Engineer: The target is a bacterial gamma carbonic anhydrase family protein: MYLPYEGKLPKVHETAWIAETAVLIGDVEIDEESSIWYGCVLRGDEMPIRVGKRTNVQDVSILHIEGGKCPCILGDDVSIGHGAIVHGCEVRDGALIAMGAIVLNDVIVGEGAVVGAGALVPEGKEIPPGTLWMGTPAKFVRDLRDDEKERFKKTPQSYSHLKERYRNG

The starting minibinder is: GLKERFIRIAERKAREILEALAEGDEQENHETMFELTADYMELEEKDPEGAAAVMPLFMAGFRLYRAVLAEILRRQQ

Modelled complex:
Amino acid sequence: MYLPYEGKLPKVHETAWIAETAVLIGDVEIDEESSIWYGCVLRGDEMPIRVGKRTNVQDVSILHIEGGKCPCILGDDVSIGHGAIVHGCEVRDGALIAMGAIVLNDVIVGEGAVVGAGALVPEGKEIPPGTLWMGTPAKFVRDLRDDEKERFKKTPQSYSHLKERYRNG
Amino acid sequence: GLKERFIRIAERKAREILEALAEGDEQENHETMFELTADYMELEEKDPEGAAAVMPLFMAGFRLYRAVLAEILRRQQ
């Protein structure tokens, strides 16, 4: 469901798929082959939300901005796990925000980094590329191994394929 | 049926996780939770409908993990 905010409506690329129970509000742009799953809320009211290519935002996740200060920017090949809260931050290409994680304002999640399930990343943190962060508050655990990087590359690919089954249903 | 079987599997897994967390240090516990995440993602890739059916239980498990970790850390002060 697409709702306006101050005359702005969401813009969704024709190859992207938005579940019918997802709510997109205002200044939201969804790029090629991306998918927004059931019960998600993306509210780009006072700052923009941008979702790159082949990015998946899984069920019941929330993307929101910090009014007047922080947009919410997701790069390409990003995965936002079920029930995550991604608030006023930047998640760079290939990163994984695992299920139930909370990422707060002015955070930058570097390329291919992983924020572990249920982790809370406090405002202003910078997560280096290719690193694993876990816990509440989130702390550096280690660099990701090459086999882990390969494993997590599959998620954007799987969701890009899976959305087509749901589009046709 | 399938729902009851699923609940029993989830309960057994929760006990296994709690035992691992109780015996591990902070680093080991992060690795345990990371491996659980990876396992769920692999299940979701191979069996999306099965993974969706258990997702609420897996989310409850992560909340429990956070609560247990917080309590352990509180008691060490």
């Amino acid at each position: 469901m697409y709702l306006p905010y101050e005359g702005k409506l969401p813009k969704v690329h024709e190859t992207a798929w938005i579940a019918e129970t997802a709510v997109l509000i205002g200044d939201v742009e969804i790029d090629e082959e991306s998918s927004i799953w059931y019960g998600c809320v993306l509210r780009g009211d006072e700052m923009p939300i941008r979702v790159g290519k082949r990015t998946n935002v899984q069920d019941v996740s929330i993307l929101h901005i910090e009014g007047g200060k922080c947009p919410c920017i997701l790069g390409d090949d990003v995965s936002i796990g079920h029930g995550a809260i991604v608030h006023g931050c930047e998640v760079r290409d290939g990163a994984l925000i695992a299920m139930g994680a909370i990422v707060l304002n002015d955070v930058i999640v570097g390329e291919g980094a992983v924020v572990g399930a249920g982790a809370l990343v406090p405002e202003g943190k910078e997560i280096p590329p290719g690193t694993l962060w876990m816990g509440t508050p989130a702390k550096f655990v280690r660099d990701l191994r090459d086999d882990e990087k390969e494993r997590f590359k599959k998620t954007p690919q799987s969701y890009s394929h899976l959305k087509e089954r749901y589009r046709n249903g | 049926g399938l729902k009851e079987r699923f609940i029993r599997i989830a309960e057994r897994k929760a006990r296994e996780i709690l035992e691992a967390l109780a015996e591990g240090d902070e680093q080991e516990n992060h690795e345990t939770m990371f491996e659980l995440t990876a396992d769920y993602m692999e299940l979701e890739e191979k069996d999306p409908e099965g993974a969706a059916a258990v997702m609420p239980l897996f989310m409850a498990g992560f909340r429990l993990y956070r609560a247990v970790l917080a309590e352990i850390l509180r008691r060490q002060q």

All structures and binding effects here are computed predictions, not measurements.

The first step is H30V, in the binder's second helix. Would binding suffer?

Analyst: The starting design has no reliable placement on the target, so H30 has no contacts to name. Yes, predicted binding suffers. With the small, branched valine the placement is still uncertain, and the starting design remains the running best.

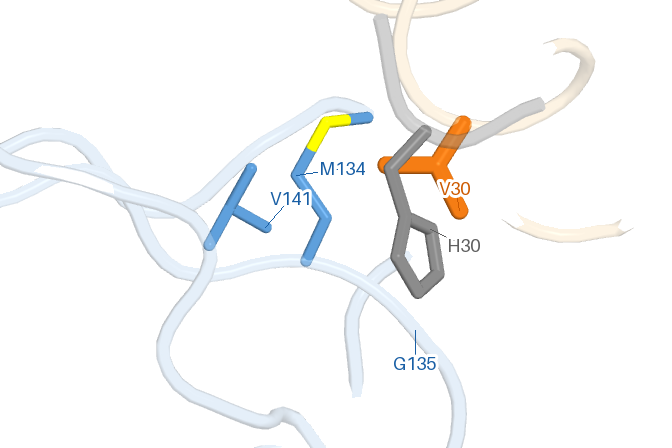
H30V near target M134, G135 and V141, with the old side chain gray, the new one orange and target residues blue. Throughout, dashed lines are the polar contacts of just the one model drawn; a bond that most other predictions lack is treated as absent in the text.

Engineer: Would you keep or drop H30G, which removes that side chain altogether?

Analyst: Drop it; modeled binding worsens. The binder still finds no definite position. Glycine tends to destabilize helices, which may contribute.

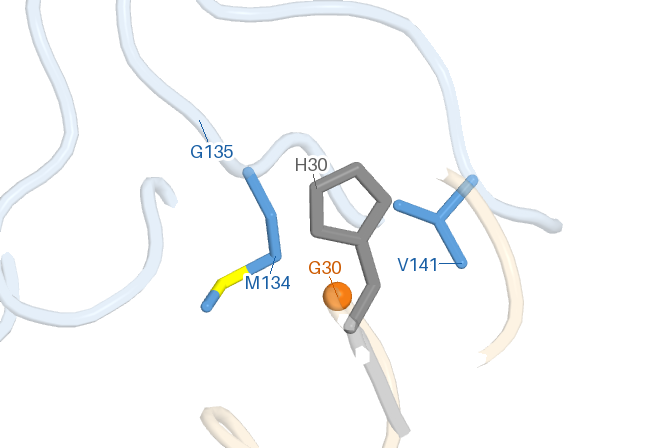
H30G with target M134, G135 and V141.

Engineer: Does H30R show enhanced affinity over the running best?

Analyst: No, predicted affinity is diminished. A long, positively charged side chain leaves the docking unresolved too, so contacts cannot explain the loss. H30 stays.

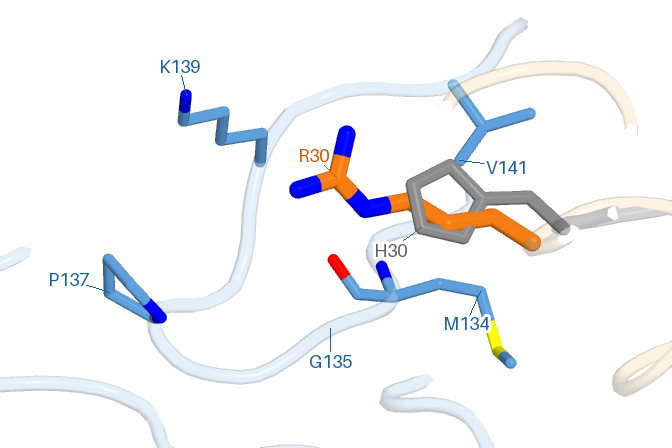
H30R with target M134, G135, P137, K139 and V141.

Engineer: Is E31W, next door in helix 2, something I'd regret ordering?

Analyst: E31 has no assignable partner in the starting design either. You probably would, as binding is expected to get worse. Trading the acid for a bulky aromatic ring gives no dependable complex, and E31 stays.

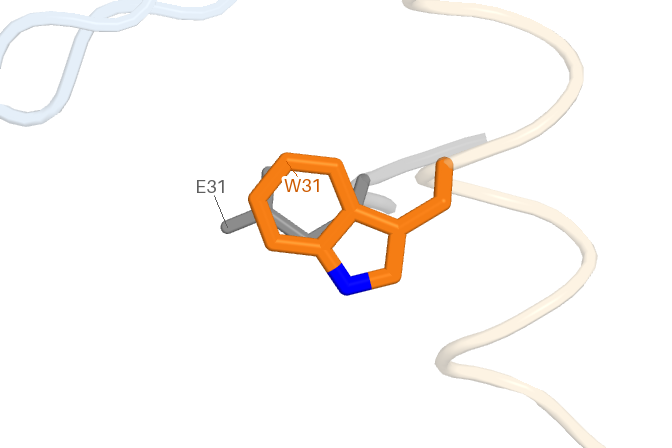
E31W, with the old binder laid onto the new pose and no target residue near enough to draw.

Engineer: If E44I were made, near the end of helix 2, would binding suffer?

Analyst: E44's contacts are likewise unknown. Yes, computed binding suffers. The hydrophobic isoleucine does not settle the binder onto the target, and the change is dropped.

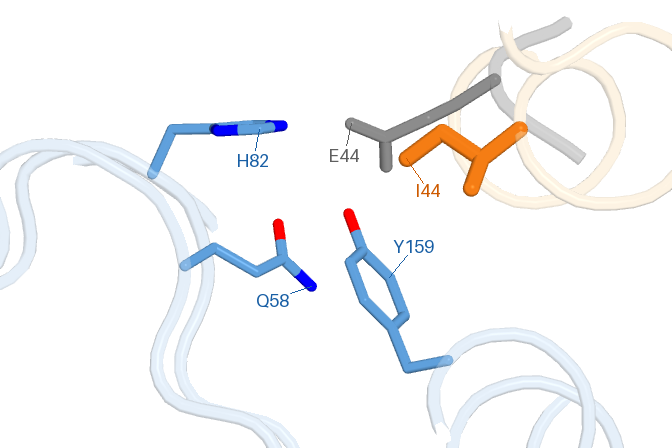
E44I with target Q58, H82 and Y159.

Engineer: Would you keep or drop E44Y, at the same glutamate?

Analyst: Keep it; predicted binding improves. The binder now has a credible placement, with Y44 against the target's loop residue H82 and helical Y159. A flat ring plausibly suits these aromatic neighbors better than branched isoleucine does. The E44Y variant becomes the running best.

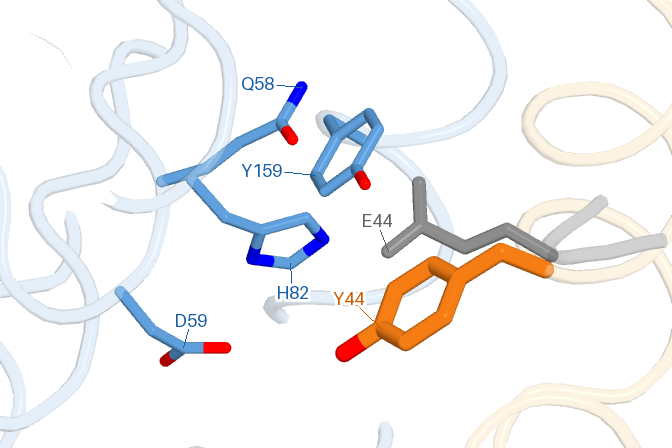
E44Y with target Q58, D59, H82 and Y159.

Engineer: Does adding G50A, early in helix 3, enhance affinity?

Analyst: G50 makes no consistent contact with the target. No, predicted affinity is greatly diminished, and the binder loses its defined placement. Alanine usually suits helices, but this close to the turn between them, the fold may need glycine's small size or backbone freedom. G50 stays.

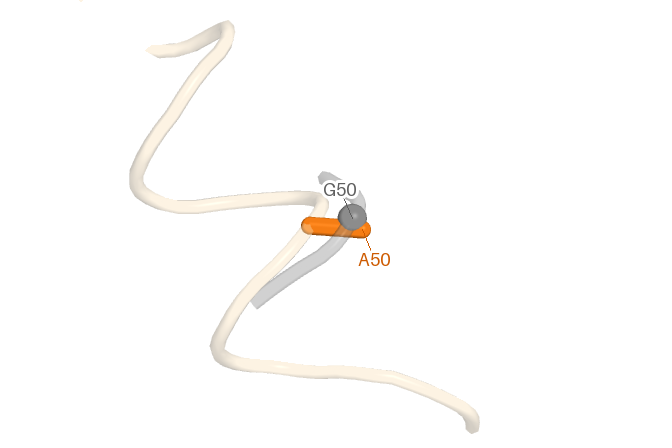
G50A, with no target residue close enough to draw.

Engineer: Would I regret ordering H30Q?

Analyst: In the running best, H30 rests against M134 and V141 on the target's strands. Probably, since modeled binding gets much worse. With glutamine, the complex is no longer well defined. I infer that the histidine ring fits this patch in a way that glutamine, valine, glycine and arginine do not. H30 stays.

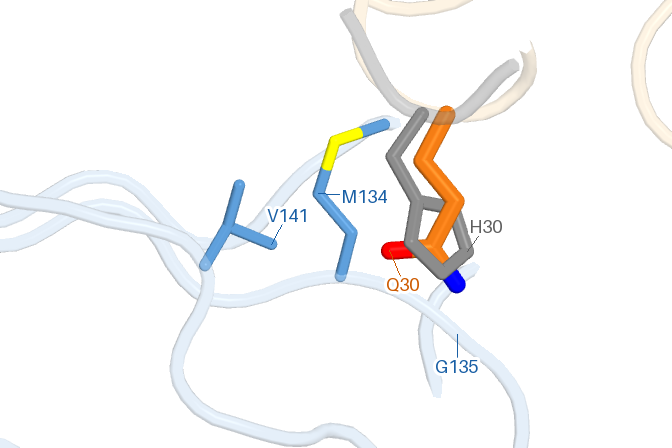
H30Q with target M134, G135 and V141.

Engineer: If R66K were made in helix 3, would binding suffer?

Analyst: R66 has no persistent partner on the target. No, predicted binding actually improves a great deal. Lysine keeps the positive charge and also holds no stable contact here, so the contacts do not explain the gain. The running best is now E44Y/R66K.

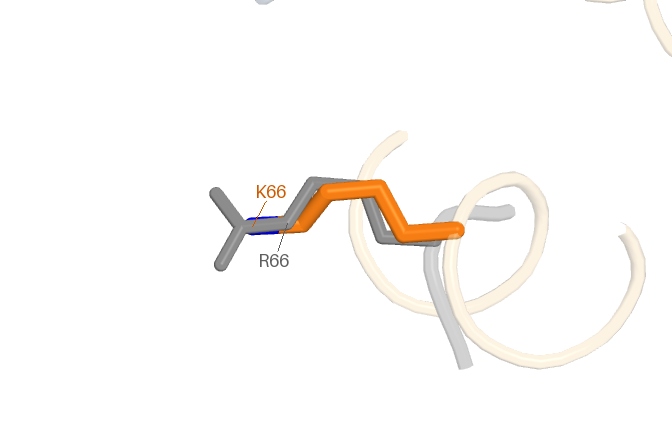
R66K, with no target residue within drawing range.

Engineer: Would you keep or drop F62L, one turn earlier?

Analyst: F62 lies against the target's loop residues A117 and G118. Keep it; computed binding improves. Leucine touches the same pair. Elsewhere, binder M55 now meets target H82 and M99, while binder Y44 gains a hydrogen bond to target D59 and leaves target Y159. The smaller side chain may let the helices settle differently against these loops. The running best becomes E44Y/F62L/R66K.

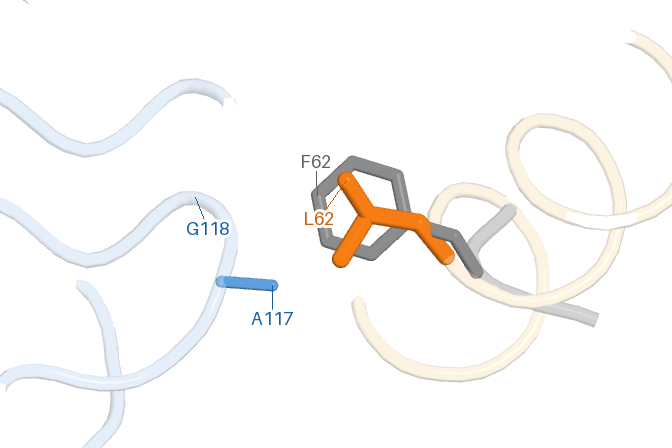
F62L with target A117 and G118.

Engineer: Does E42K, in helix 2, show enhanced affinity over that design?

Analyst: E42 only grazes target R151. No, predicted affinity falls sharply. Lysine grazes the same arginine, binder Y65 loses target M134, and binder Y44 regains target Y159. Placing a positive charge beside arginine probably turns attraction into repulsion, which needs little direct contact. E42 stays.

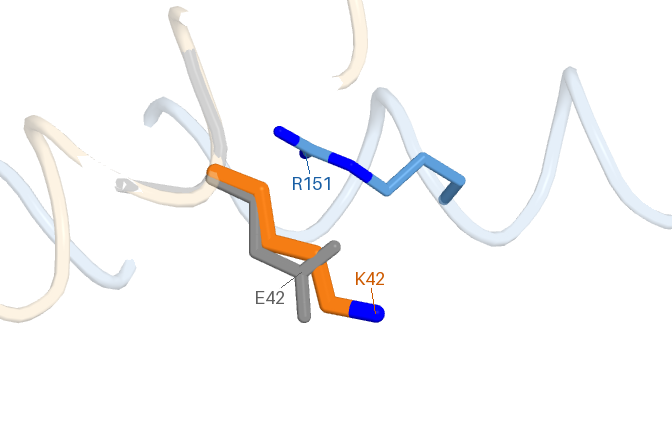
E42K with target R151.

Engineer: Is E45Q something I'd regret, binding-wise?

Analyst: E45, at the end of helix 2, forms a salt bridge with target R151, and both hydrogen bonds to and presses against target T155 and S158. Probably; expected binding gets worse. Glutamine keeps the T155 hydrogen bond and S158 packing but loses the salt bridge and the S158 hydrogen bond. Binder D39 and E42 pair with R151 instead, and binder Y44 trades its bond to target D59 for contact with Y159. The substitute bridges apparently do not make up for the missing carboxylate, so E45 stays.

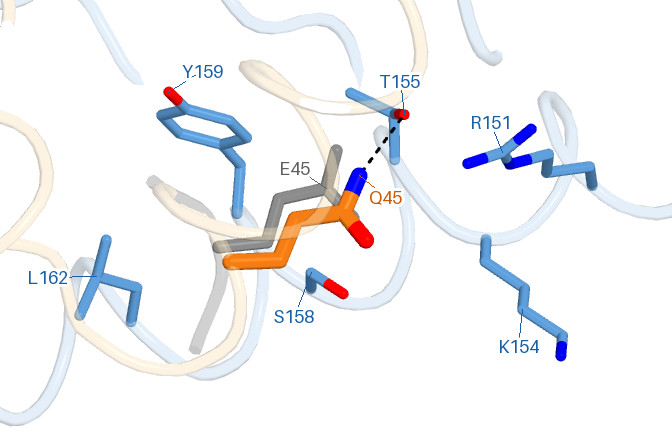
E45Q with target R151, K154, T155, S158, Y159 and L162.

Engineer: If Y44E restored the original glutamate, would binding suffer?

Analyst: Y44 hydrogen bonds to target D59 and leans on H82. No, predicted binding holds about steady. Glutamate still touches target H82 and hydrogen bonds to both it and Y159. Tyrosine's earlier advantage thus seems to depend on context: with L62 and K66 present, either residue can serve this partly polar site. The running best keeps Y44.

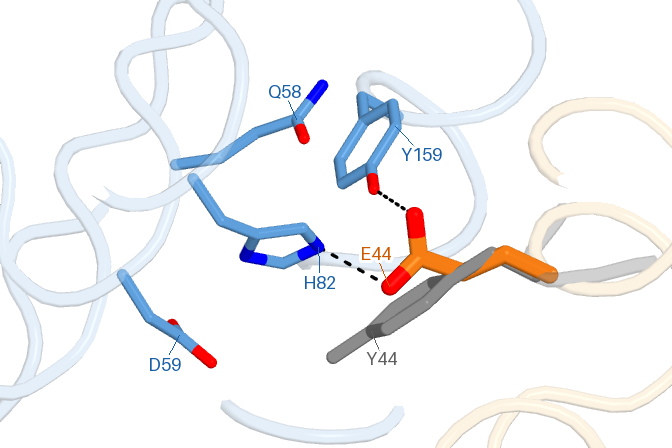
Y44E with target Q58, D59, H82 and Y159.

Engineer: Would you keep or drop K66N?

Analyst: In the current design, K66 lies against target G118. Drop it; modeled binding suffers badly. Asparagine hydrogen bonds to the backbone of target A117, and packing shifts widely. Binder T37, Y44 and M59 pick up target A117, Y159 and M99, respectively, while binder E45, M55 and Y65 lose packing with target T155, M99 and M134. Since arginine also fares much worse than lysine, charge alone is unlikely to be the reason; lysine's slender shape may matter.

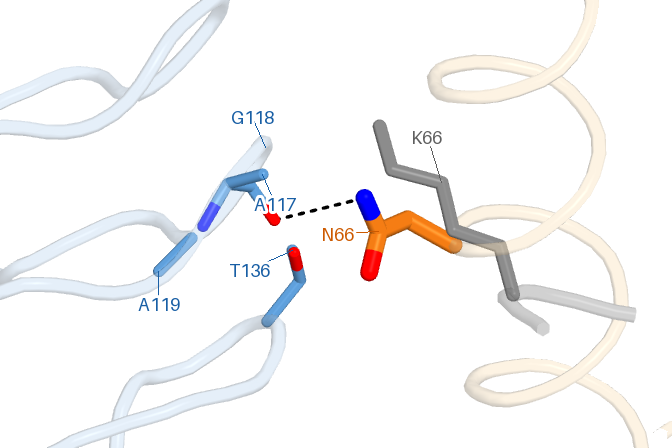
K66N with target A117, G118, A119 and T136.

Engineer: Does M41W, in helix 2, enhance affinity over the running best?

Analyst: M41 nestles among target L96, F152 and T155. No, computed affinity is greatly diminished. Tryptophan keeps L96 and T155 and reaches target Q58, G81, A98 and M99, but loses F152. Binder E45 and M55 lose packing with target T155 and M99, while binder Y44 regains target Y159. The rigid ring probably crowds a site that flexible methionine fits. M41 stays.

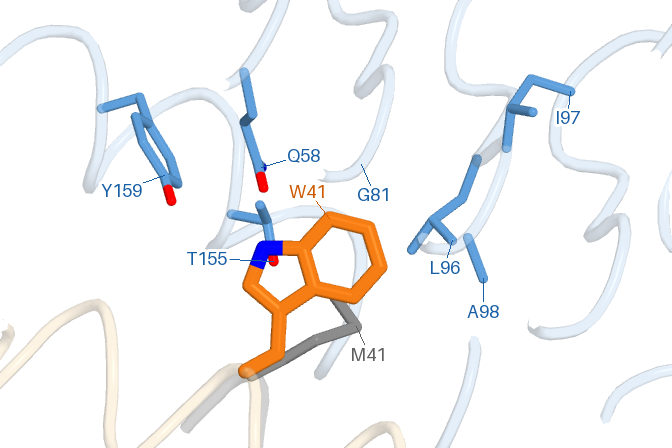
M41W with target Q58, G81, L96, I97, A98, T155 and Y159.

Engineer: Would I regret ordering E31Q?

Analyst: E31 now lies along R142 on a target strand and forms a salt bridge with it. Probably; predicted binding gets much worse. Glutamine offers R142 only a hydrogen bond, and binder Y65 and K66 lose target M134 and G118. The charge pair likely anchors this end of the binder, so E31 stays.

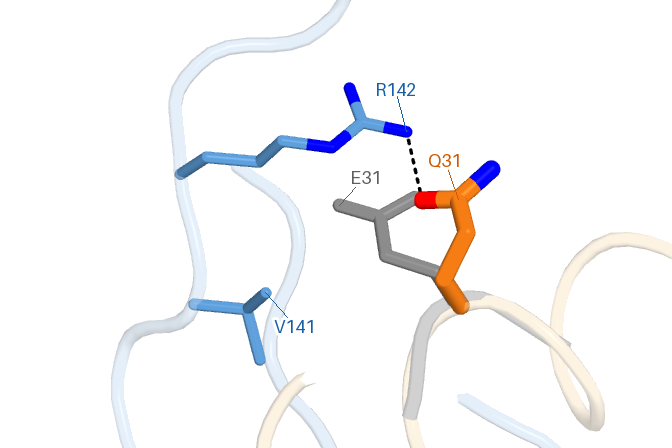
E31Q with target V141 and R142.

Engineer: If M59F were made in helix 3, would binding suffer?

Analyst: M59 just brushes target M99. No, binding is expected to hold about steady. Phenylalanine sits more fully against M99, but binder Y40, M55 and F58 already contact that residue, so more packing may add little. The running best keeps M59.

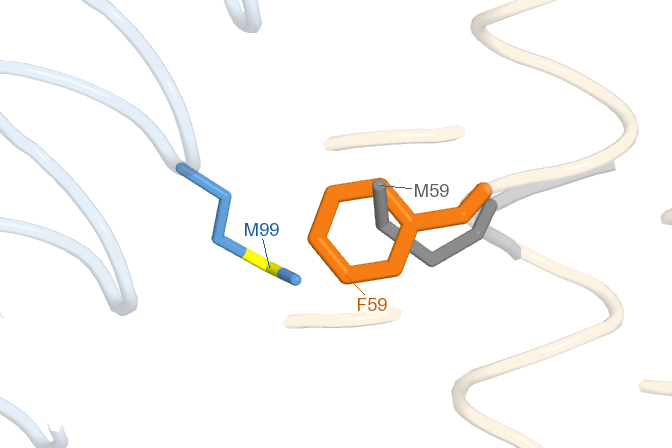
M59F with target M99.

Engineer: Which design is best overall?

Analyst: E44Y/F62L/R66K, which has a confidently modeled interface and far better predicted binding than the start: GLKERFIRIAERKAREILEALAEGDEQENHETMFELTADYMELYEKDPEGAAAVMPLFMAGLRLYKAVLAEILRRQQ

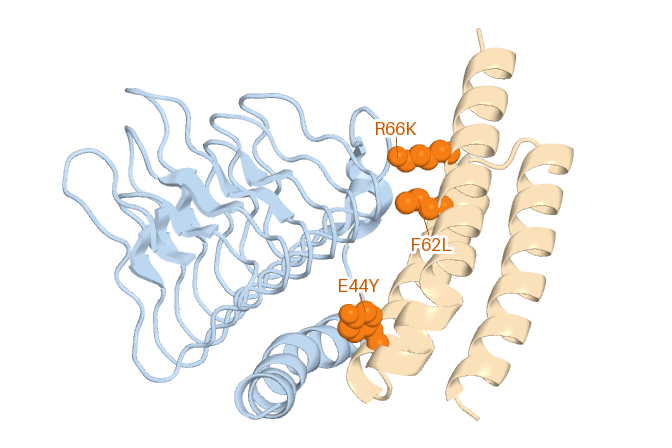
The final complex, with the target pale blue, the binder pale orange and the side chains that differ from the start as orange spheres.

Engineer: What does this target want from a binder?

Analyst: The predictions favor a hydrophobic face on two helices, bordered by acids that meet the target's arginines. On binder helix 2, H30 covers target M134 and V141, and flexible M41 fits among target L96, F152 and T155. Binder E31 pairs with target R142, and binder E45 with target R151, with binder E42 close by. At binder position 44, beside target H82, tyrosine and glutamate do comparably once L62 and K66 are present. On helix 3, those two are the favored residues against the target's A117 and G118 loop.

Other modeled contacts are not tested by any change. Binder M33, F34 and Y65 surround target M134, binder F34 and A38 meet target F152, and binder Y40, M55 and F58 gather around target M99. Binder P48 touches target L162, and binder E49 pairs with target R165.

The predictions argue against neutralizing binder E31 or E45, reversing the charge at 42, putting tryptophan at 41, or replacing H30, G50 or K66, even with something similar. They favor matched size and charge over a side chain that simply touches more of the target.